Fitting a minibinder to a Paenibacillus amidohydrolase

How does a small protein satisfy a strand edge, two aromatic rings and several charges at once? The strand offers backbone hydrogen bonds, the rings offer nonpolar surface, and the charges are costly to cover without a partner. That is the problem posed by our site, on an amidohydrolase family protein from Paenibacillus.

Here is the target: MADHWLSVSPKFKGSIQINHSDPAEAVKEIDRMGPHPGMVQVVMGSGARMPYGNRFYHPIYEAAERNGLPVAIHPGTEGKGISGAPTPAGYPTRYMEWHNILPANFMTHINSLVCEGVFEKYPKLKFVAIEGGIAWLPHLMWRMDKKL

And here is the starting minibinder, 94 residues long: SEIALVDIDLDRGTAIAYDLDGNRVRRYDDVREDDVDDLAALANDGGNVSAIAIISDDELPEAAIGLVQNGRSYLVEAENVTLEEILAVVRAAR

A model of the two together, with the target as the first chain:
């Protein structure tokens, strides 16, 4: 399945995009695809209802750790206004305003992970910074959240 | 869609759409960074595969391919790849 398109060239690396709002399904997908040598990380969205240290998300971290995959936080895969504020002052209304506050949003998640002891609980787990140049691509709704 | 890949040059403000065989099928002018999402959607094959390449002045393109297969989502990325290499992945994913 994924072996077909990932095996075309070693230059291409895959990321497992998961829905952080459904940790049980995310765990199944990480375990299914994590052993594939072309899969190099798990991707979670930057917008969430709770900071990522919340125990609700811990099963994702357990699965990522046992598969040796870092967890990457990418902006734009979530972030509807109802999911919670991306800043201490509330939800931005402009794209550039939202984009410029992303480091603070990431710091909030990291602070939560530290305070909740995630890195002690999962000592091999790595979190990675937002990817450069193509970070906007998750905004394209490559997940087919059905609508219609 | 006949468009399989959109090659975006933000420094020149242009984009070129290619079909699966590598033929040019459309050119876009006055392309800005906030147009990239709409351009990537042109290469969307029924919501299952979409591919773009982004060229920044005199650099080889960065490739990004979004895949949804069997209700599961993946992002496939590469640097320093040719358009033909990207199309080969798109062909294999479709």

Every structure and outcome we discuss is computed, and none has been confirmed by experiment.

In the starting model, the binder's sixth strand pairs with the target strand running from Lys13 to Gln17. Side chains from its fifth and sixth strands and second helix gather around target Trp5 and Phe12. Replacements are always in the binder, and each mutant is compared with the parent sequence, meaning the best design so far.

We begin with Ile52Val/Leu67Phe/Leu75Phe, on strands four, five and six, where the original residues rest against target Trp136, Trp5 and Gln17, respectively. The mutant ranks far worse. It has no reliable binding pose, so we cannot read its contacts, though two added rings may crowd the interface.

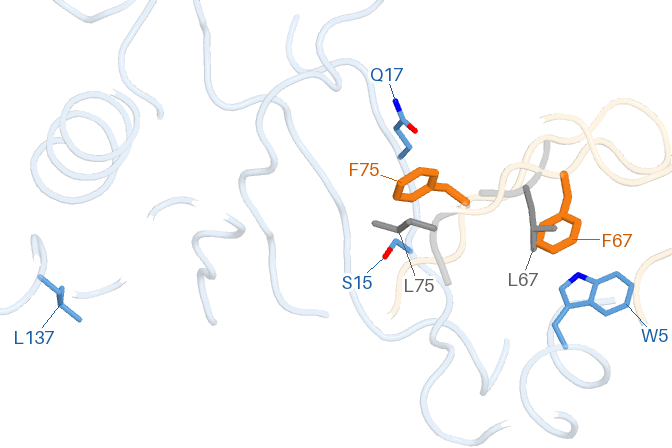
Leu75Phe and Leu67Phe, with old side chains in gray, new ones in orange, and target Trp5, Ser15, Gln17 and Leu137 in blue. The close-ups each come from a single predicted structure, whose polar contacts are dashed; the description keeps to bonds found in a majority of the models.

Next comes Val36Pro/Gln69Glu/Val81Thr. Binder Val36, in the first helix, touches target Trp136; binder Gln69, on strand five, hydrogen-bonds to target Trp5; and binder Val81, in a loop, meets target Lys11 and Phe12. Predicted affinity decreases sharply, and the binder's placement becomes uncertain. Proline can disrupt a helix, but any of the three could be responsible.

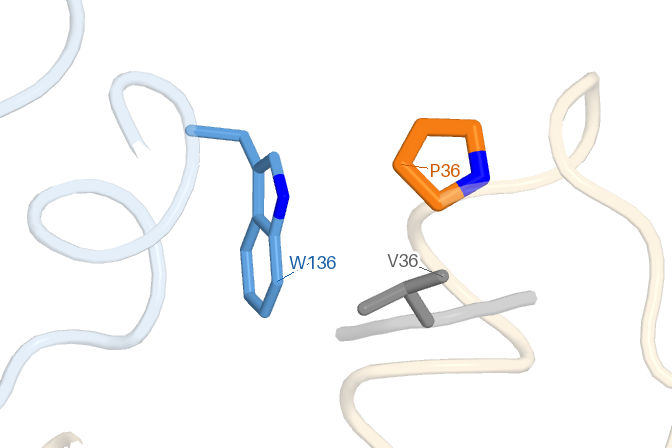
Val36Pro, laid onto the parent pose, with target Trp136.

Now take Gln69Glu alone, which turns the amide bonded to target Trp5 into a carboxylate. The predicted effect is strongly negative. The binder shifts, its glutamate bonds to the backbone of target Met1, and its Ser73 loses its hydrogen bonds to target Gln17. The neutral amide apparently helps keep the strands aligned, and this replacement could suffice to explain the previous mutant.

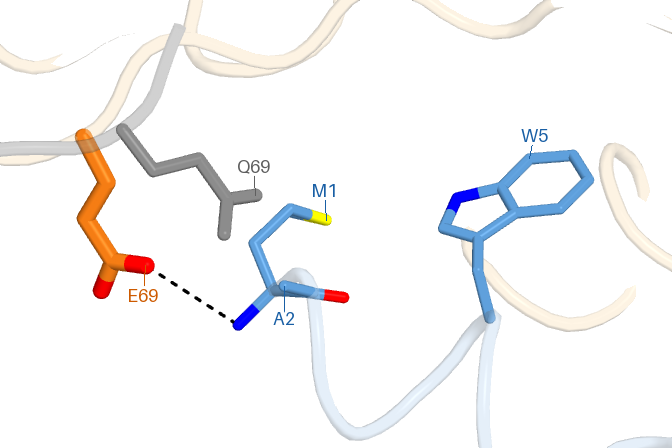
Gln69Glu with target Met1, Ala2 and Trp5.

Val36Leu/Ile52Leu/Glu85Asn changes two residues that touch target Trp136, plus a second-helix glutamate that contacts target Phe12 and forms a salt bridge with target Lys11. It underperforms badly in silico, giving no trustworthy complex. Losing the charge pair is one plausible cause, inseparable here from the two leucines.

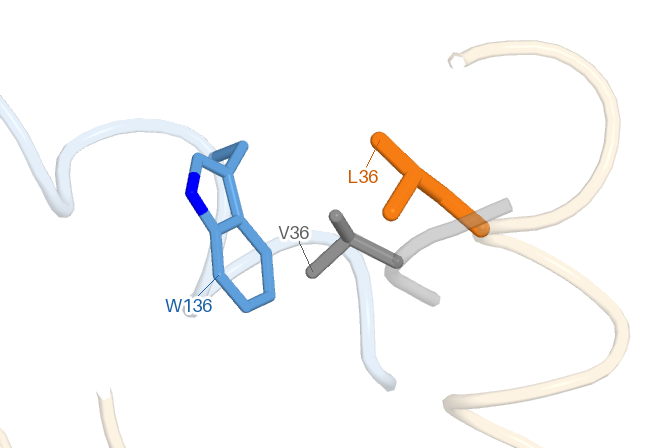
Val36Leu, superimposed on the parent pose, beside target Trp136.

In Val36Trp/Gln69Val/Asn80Lys, the old valine lies on target Trp136, the glutamine bonds to target Trp5, and the loop asparagine makes a backbone hydrogen bond with target Lys11. This combination is predicted to be very harmful, and its pose is unresolved. Valine cannot supply glutamine's side-chain hydrogen bond, although the added bulk and charge may also matter.

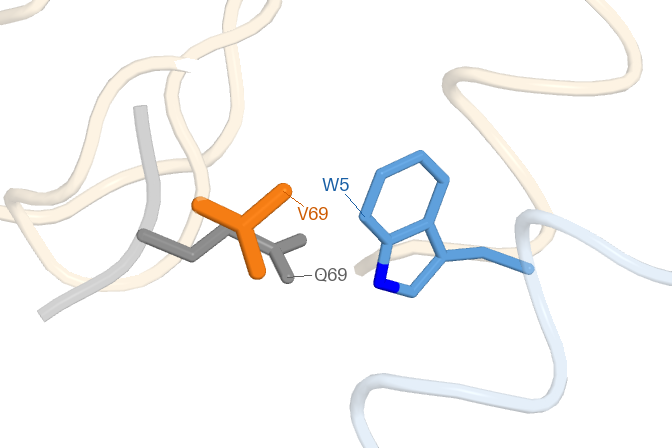
Gln69Val next to target Trp5.

Leu75Asn sits on the pairing strand, where leucine bonds through its backbone to target Ser15 and leans on target Gln17. The mutant ranks worse. Asparagine keeps the backbone bond and adds a hydrogen bond to target Gln17, but the pose shifts and binder Ser73 loses its own bonds to that residue. The new polar contact seems to come at the expense of strand pairing.

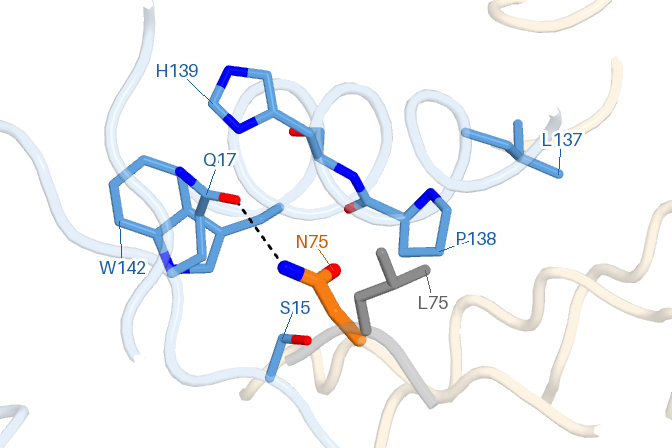
Leu75Asn among target residues including Ser15 and Gln17.

Consider Ala40Tyr/Tyr74Leu/Ile86Ser. The helical alanine and isoleucine only graze target Leu140 and Phe12, respectively, whereas binder Tyr74 nestles among target Trp5, Met33 and Met39 and hydrogen-bonds to target Glu29 and Arg32. Predicted affinity decreases. The binder adopts a different pose, with its Leu74 against target Ile110 and Phe127, its Ser86 brushing target Ile134, and its Tyr40 without a lasting partner. Leucine has neither ring nor hydroxyl, making it the likeliest cause, though it is not tested alone.

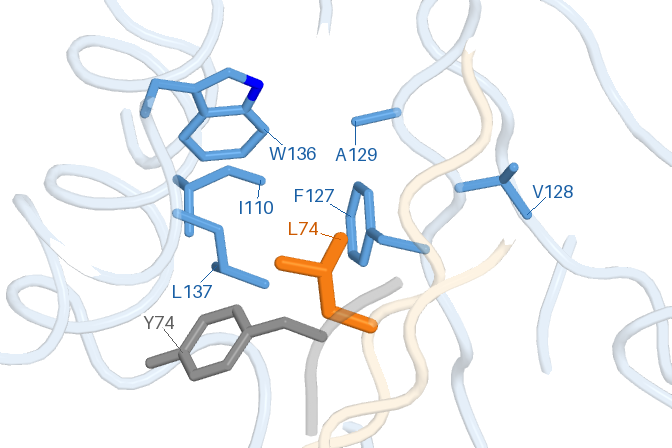
Tyr74Leu, with the old binder laid onto the new pose, near target residues including Ile110 and Phe127.

Val76Trp enlarges a sixth-strand residue that touches both target Trp5 and Phe12. The predicted effect is large and negative. No dependable pose emerges, probably because an indole cannot fit where valine sits against those two rings.

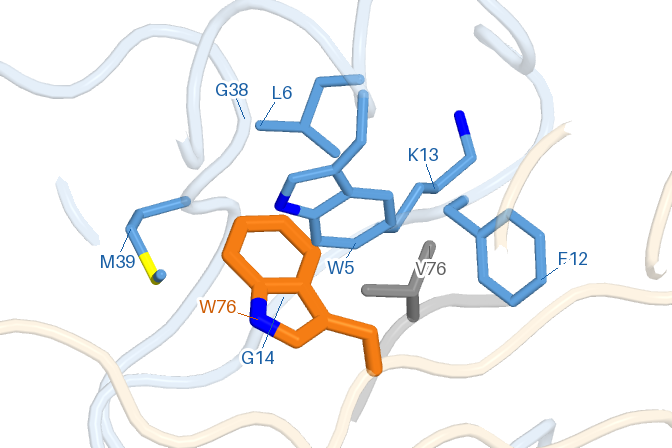
Val76Trp among target residues including Trp5, Phe12 and Met39.

Ser50Val changes a fourth-strand serine with no consistent target contact. It is predicted to be harmless, ranking about the same. Valine reaches target Met141 and Met144, and binder Asp37 gains a salt bridge to target Arg143, while a hydrogen bond and some packing at target Gln17 disappear. Gains and losses may cancel, and the replacement is not kept.

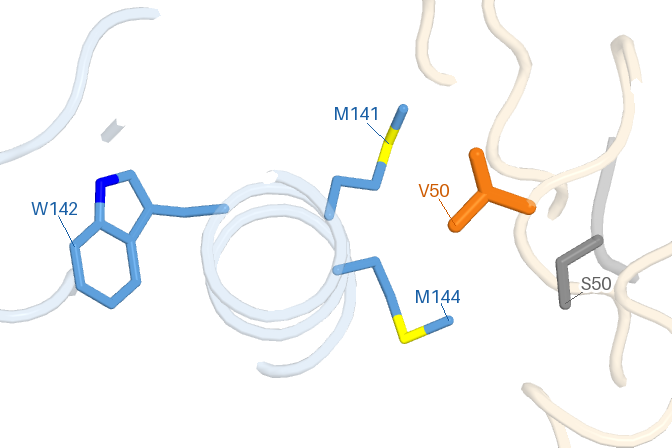
Ser50Val with target Met141, Trp142 and Met144.

With Glu62Ala/Leu67Phe/Ile86Leu, we alter fifth-strand contacts to target Ile134 and Trp5, and a glancing contact to target Phe12. The mutant ranks far worse and cannot be placed with confidence. Leu67Phe has now appeared in two poorly ranked combinations, which raises suspicion without isolating it.

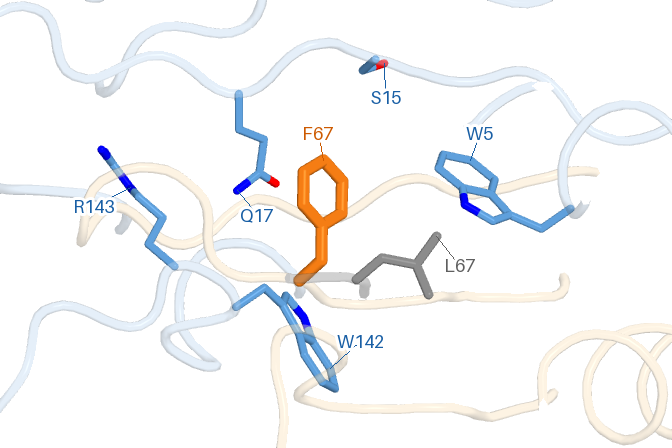
Leu67Phe, laid onto the parent pose, with target residues including Trp5, Ser15 and Gln17.

Ala93Lys replaces a small second-helix residue lying against target Trp5. Predicted affinity decreases steeply, with no convincing pose. Presumably a methyl group lets the helix approach the ring in a way that a long, charged side chain does not.

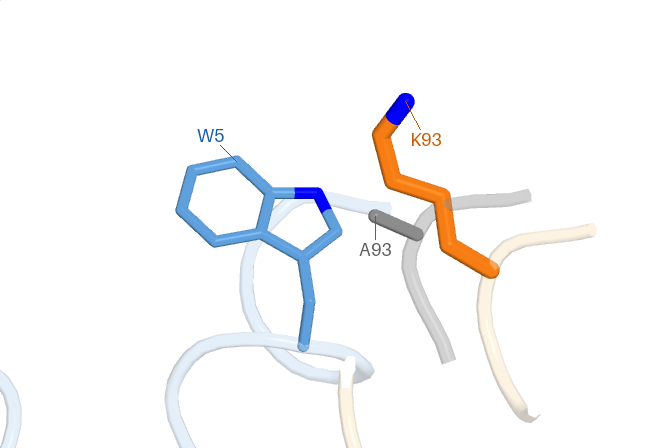
Ala93Lys, overlaid on the parent pose, beside target Trp5.

Leu67Ala trims another neighbor of target Trp5, this time on strand five. It underperforms severely in silico. We have no reliable geometry to inspect, but alanine is probably too short to cover the indole as leucine does.

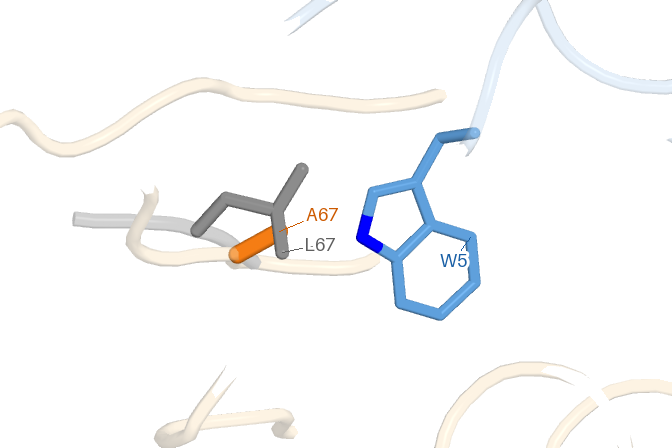
Leu67Ala with target Trp5.

Gln69Phe/Val76Tyr/Glu77Met involves the glutamine bonded to target Trp5, the valine against target Trp5 and Phe12, and a glutamate whose backbone pairs with target Lys13. Together they are predicted to be highly harmful, leaving the binding mode undefined. Tyrosine may crowd position 76, as we suspected for tryptophan, but the lost amide could contribute too.

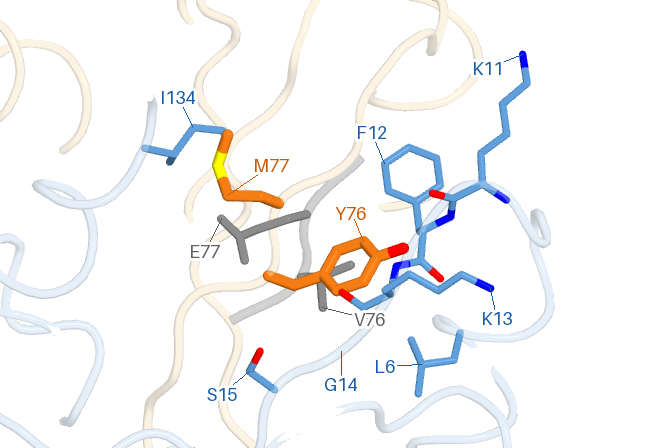
Val76Tyr and Glu77Met, laid onto the parent pose, with target residues including Phe12 and Lys13.

Asp7Val/Val49Leu/Ala51Pro falls in strand one, a loop and strand four, at positions that make no regular contact with the target. The mutant ranks far worse, without a credible pose. Contacts do not explain this; perhaps proline, lacking a backbone NH, disturbs the binder's own sheet.

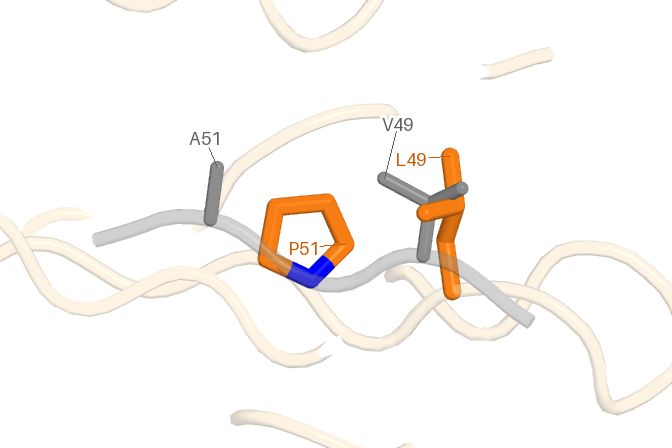
Ala51Pro and Val49Leu, with no target residue near enough to draw.

The parent sequence is still the starting design as we turn to Arg72His. This sixth-strand arginine forms a salt bridge with target Glu29 but also lies against the like-charged target Arg32. The mutant outperforms its parent in silico and becomes the new parent sequence. Histidine touches and hydrogen-bonds to target Glu29, and the pose shifts, bringing binder Ile86 onto target Phe12 and binder Val89 onto target Trp5, while some contact with target Gln17 is lost. A shorter, mostly neutral side chain plausibly keeps the partner while escaping the repulsion.

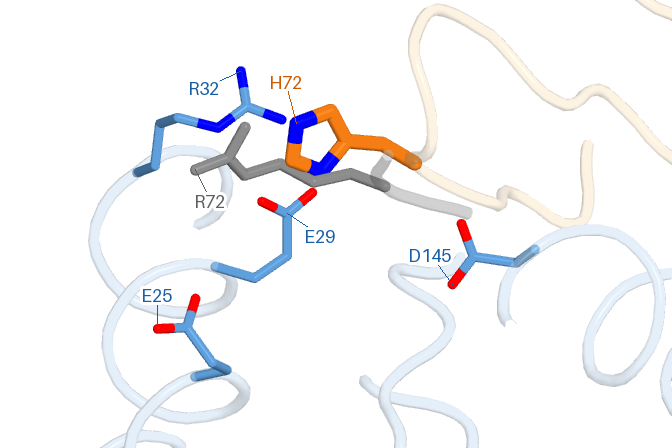
Arg72His with target Glu25, Glu29, Arg32 and Asp145.

On that background comes Ile52Val/Leu67Ile/Ile86Thr, whose original residues now touch target Leu137, Trp5 and Phe12, respectively. Predicted affinity increases, and all three replacements join the parent sequence. The valine has no persistent target contact, while the isoleucine stays on target Trp5 and the threonine on target Phe12. Binder Ala63 gains contact with that phenylalanine as binder Glu85 loses it, and binder Val89 leaves target Trp5. Valine and isoleucine, both beta-branched, suit strands, and the packing may settle more comfortably, but no single replacement can take the credit.

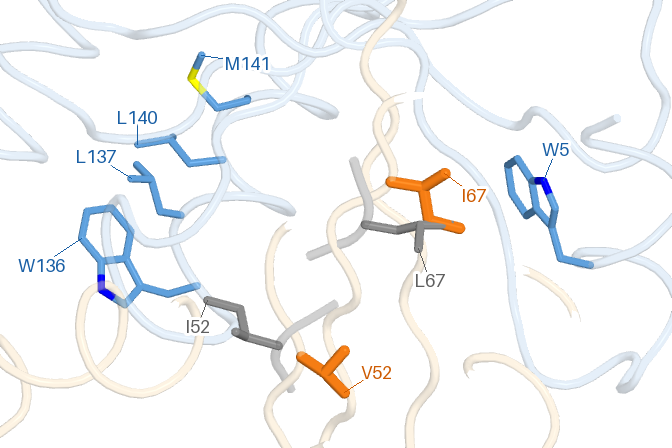
Leu67Ile and Ile52Val with target residues including Trp5, Trp136 and Leu137.

Glu79Gln neutralizes a sixth-strand residue that only skims target Lys11. The predicted effect is strongly negative. The pose shifts, and glutamine lies against target Glu131. So light an original contact hardly explains the result, although the negative charge may help orient the binder from a distance.

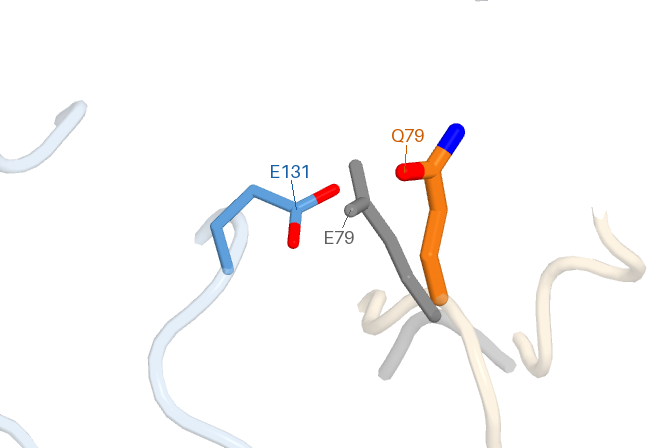
Glu79Gln and target Glu131, with the old binder laid onto the new pose.

Val81Ala shortens a loop residue resting on target Phe12. Predicted affinity is essentially unchanged, and the parent sequence stays. Alanine still reaches the ring, and binder Glu62 picks up target Ile134, so valine's extra bulk seems dispensable.

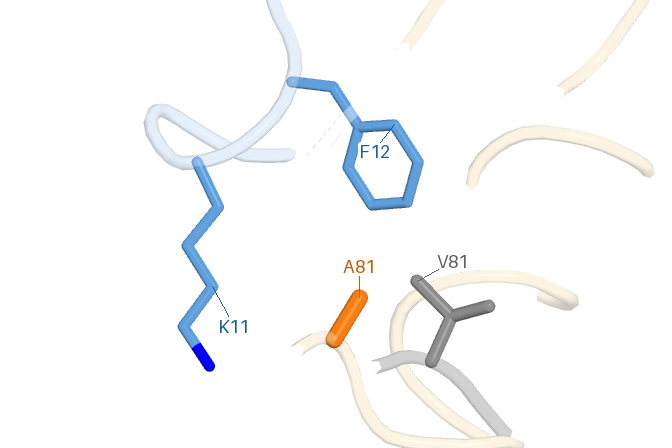
Val81Ala with target Lys11 and Phe12.

The best design overall therefore carries Ile52Val/Leu67Ile/Arg72His/Ile86Thr. It ranks far better than the start, and its interface is predicted with confidence.

Its sequence is: SEIALVDIDLDRGTAIAYDLDGNRVRRYDDVREDDVDDLAALANDGGNVSAVAIISDDELPEAAIGIVQNGHSYLVEAENVTLEETLAVVRAAR

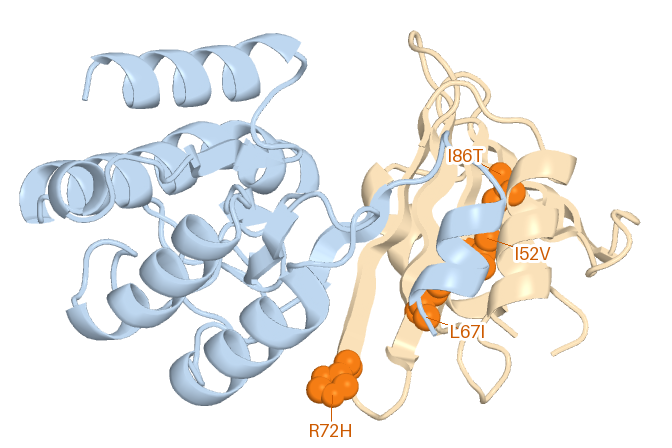
The whole final complex, with the target pale blue, the binder pale orange, and side chains that differ from the start as orange spheres.

So what does this target want? The predictions favor a binder strand whose Ser73, Leu75 and Glu77 pair through the backbone with target Gln17, Ser15 and Lys13. Around target Trp5 and Phe12, they favor compact, mostly nonpolar binder residues: isoleucine or leucine at 67, valine at 76 and alanine at 93, supported by Ile65, Thr86 and Val89, with a neutral amide at 69. Beside target Glu29 and Arg32, they favor histidine over arginine at binder position 72, and apparently tyrosine at 74, which combines packing with hydrogen bonding. Near target Lys11, the preferred binder keeps its acidic Glu79 and Glu85.

The predictions tolerate valine at binder position 50 and alanine at 81. They argue against a large ring at 76, lysine at 93, alanine at 67, a negative charge at 69 and asparagine at 75, and, less certainly, against proline within a helix or strand. Overall, they favor side chains sized to the target's two rings, with the strand pairing left intact.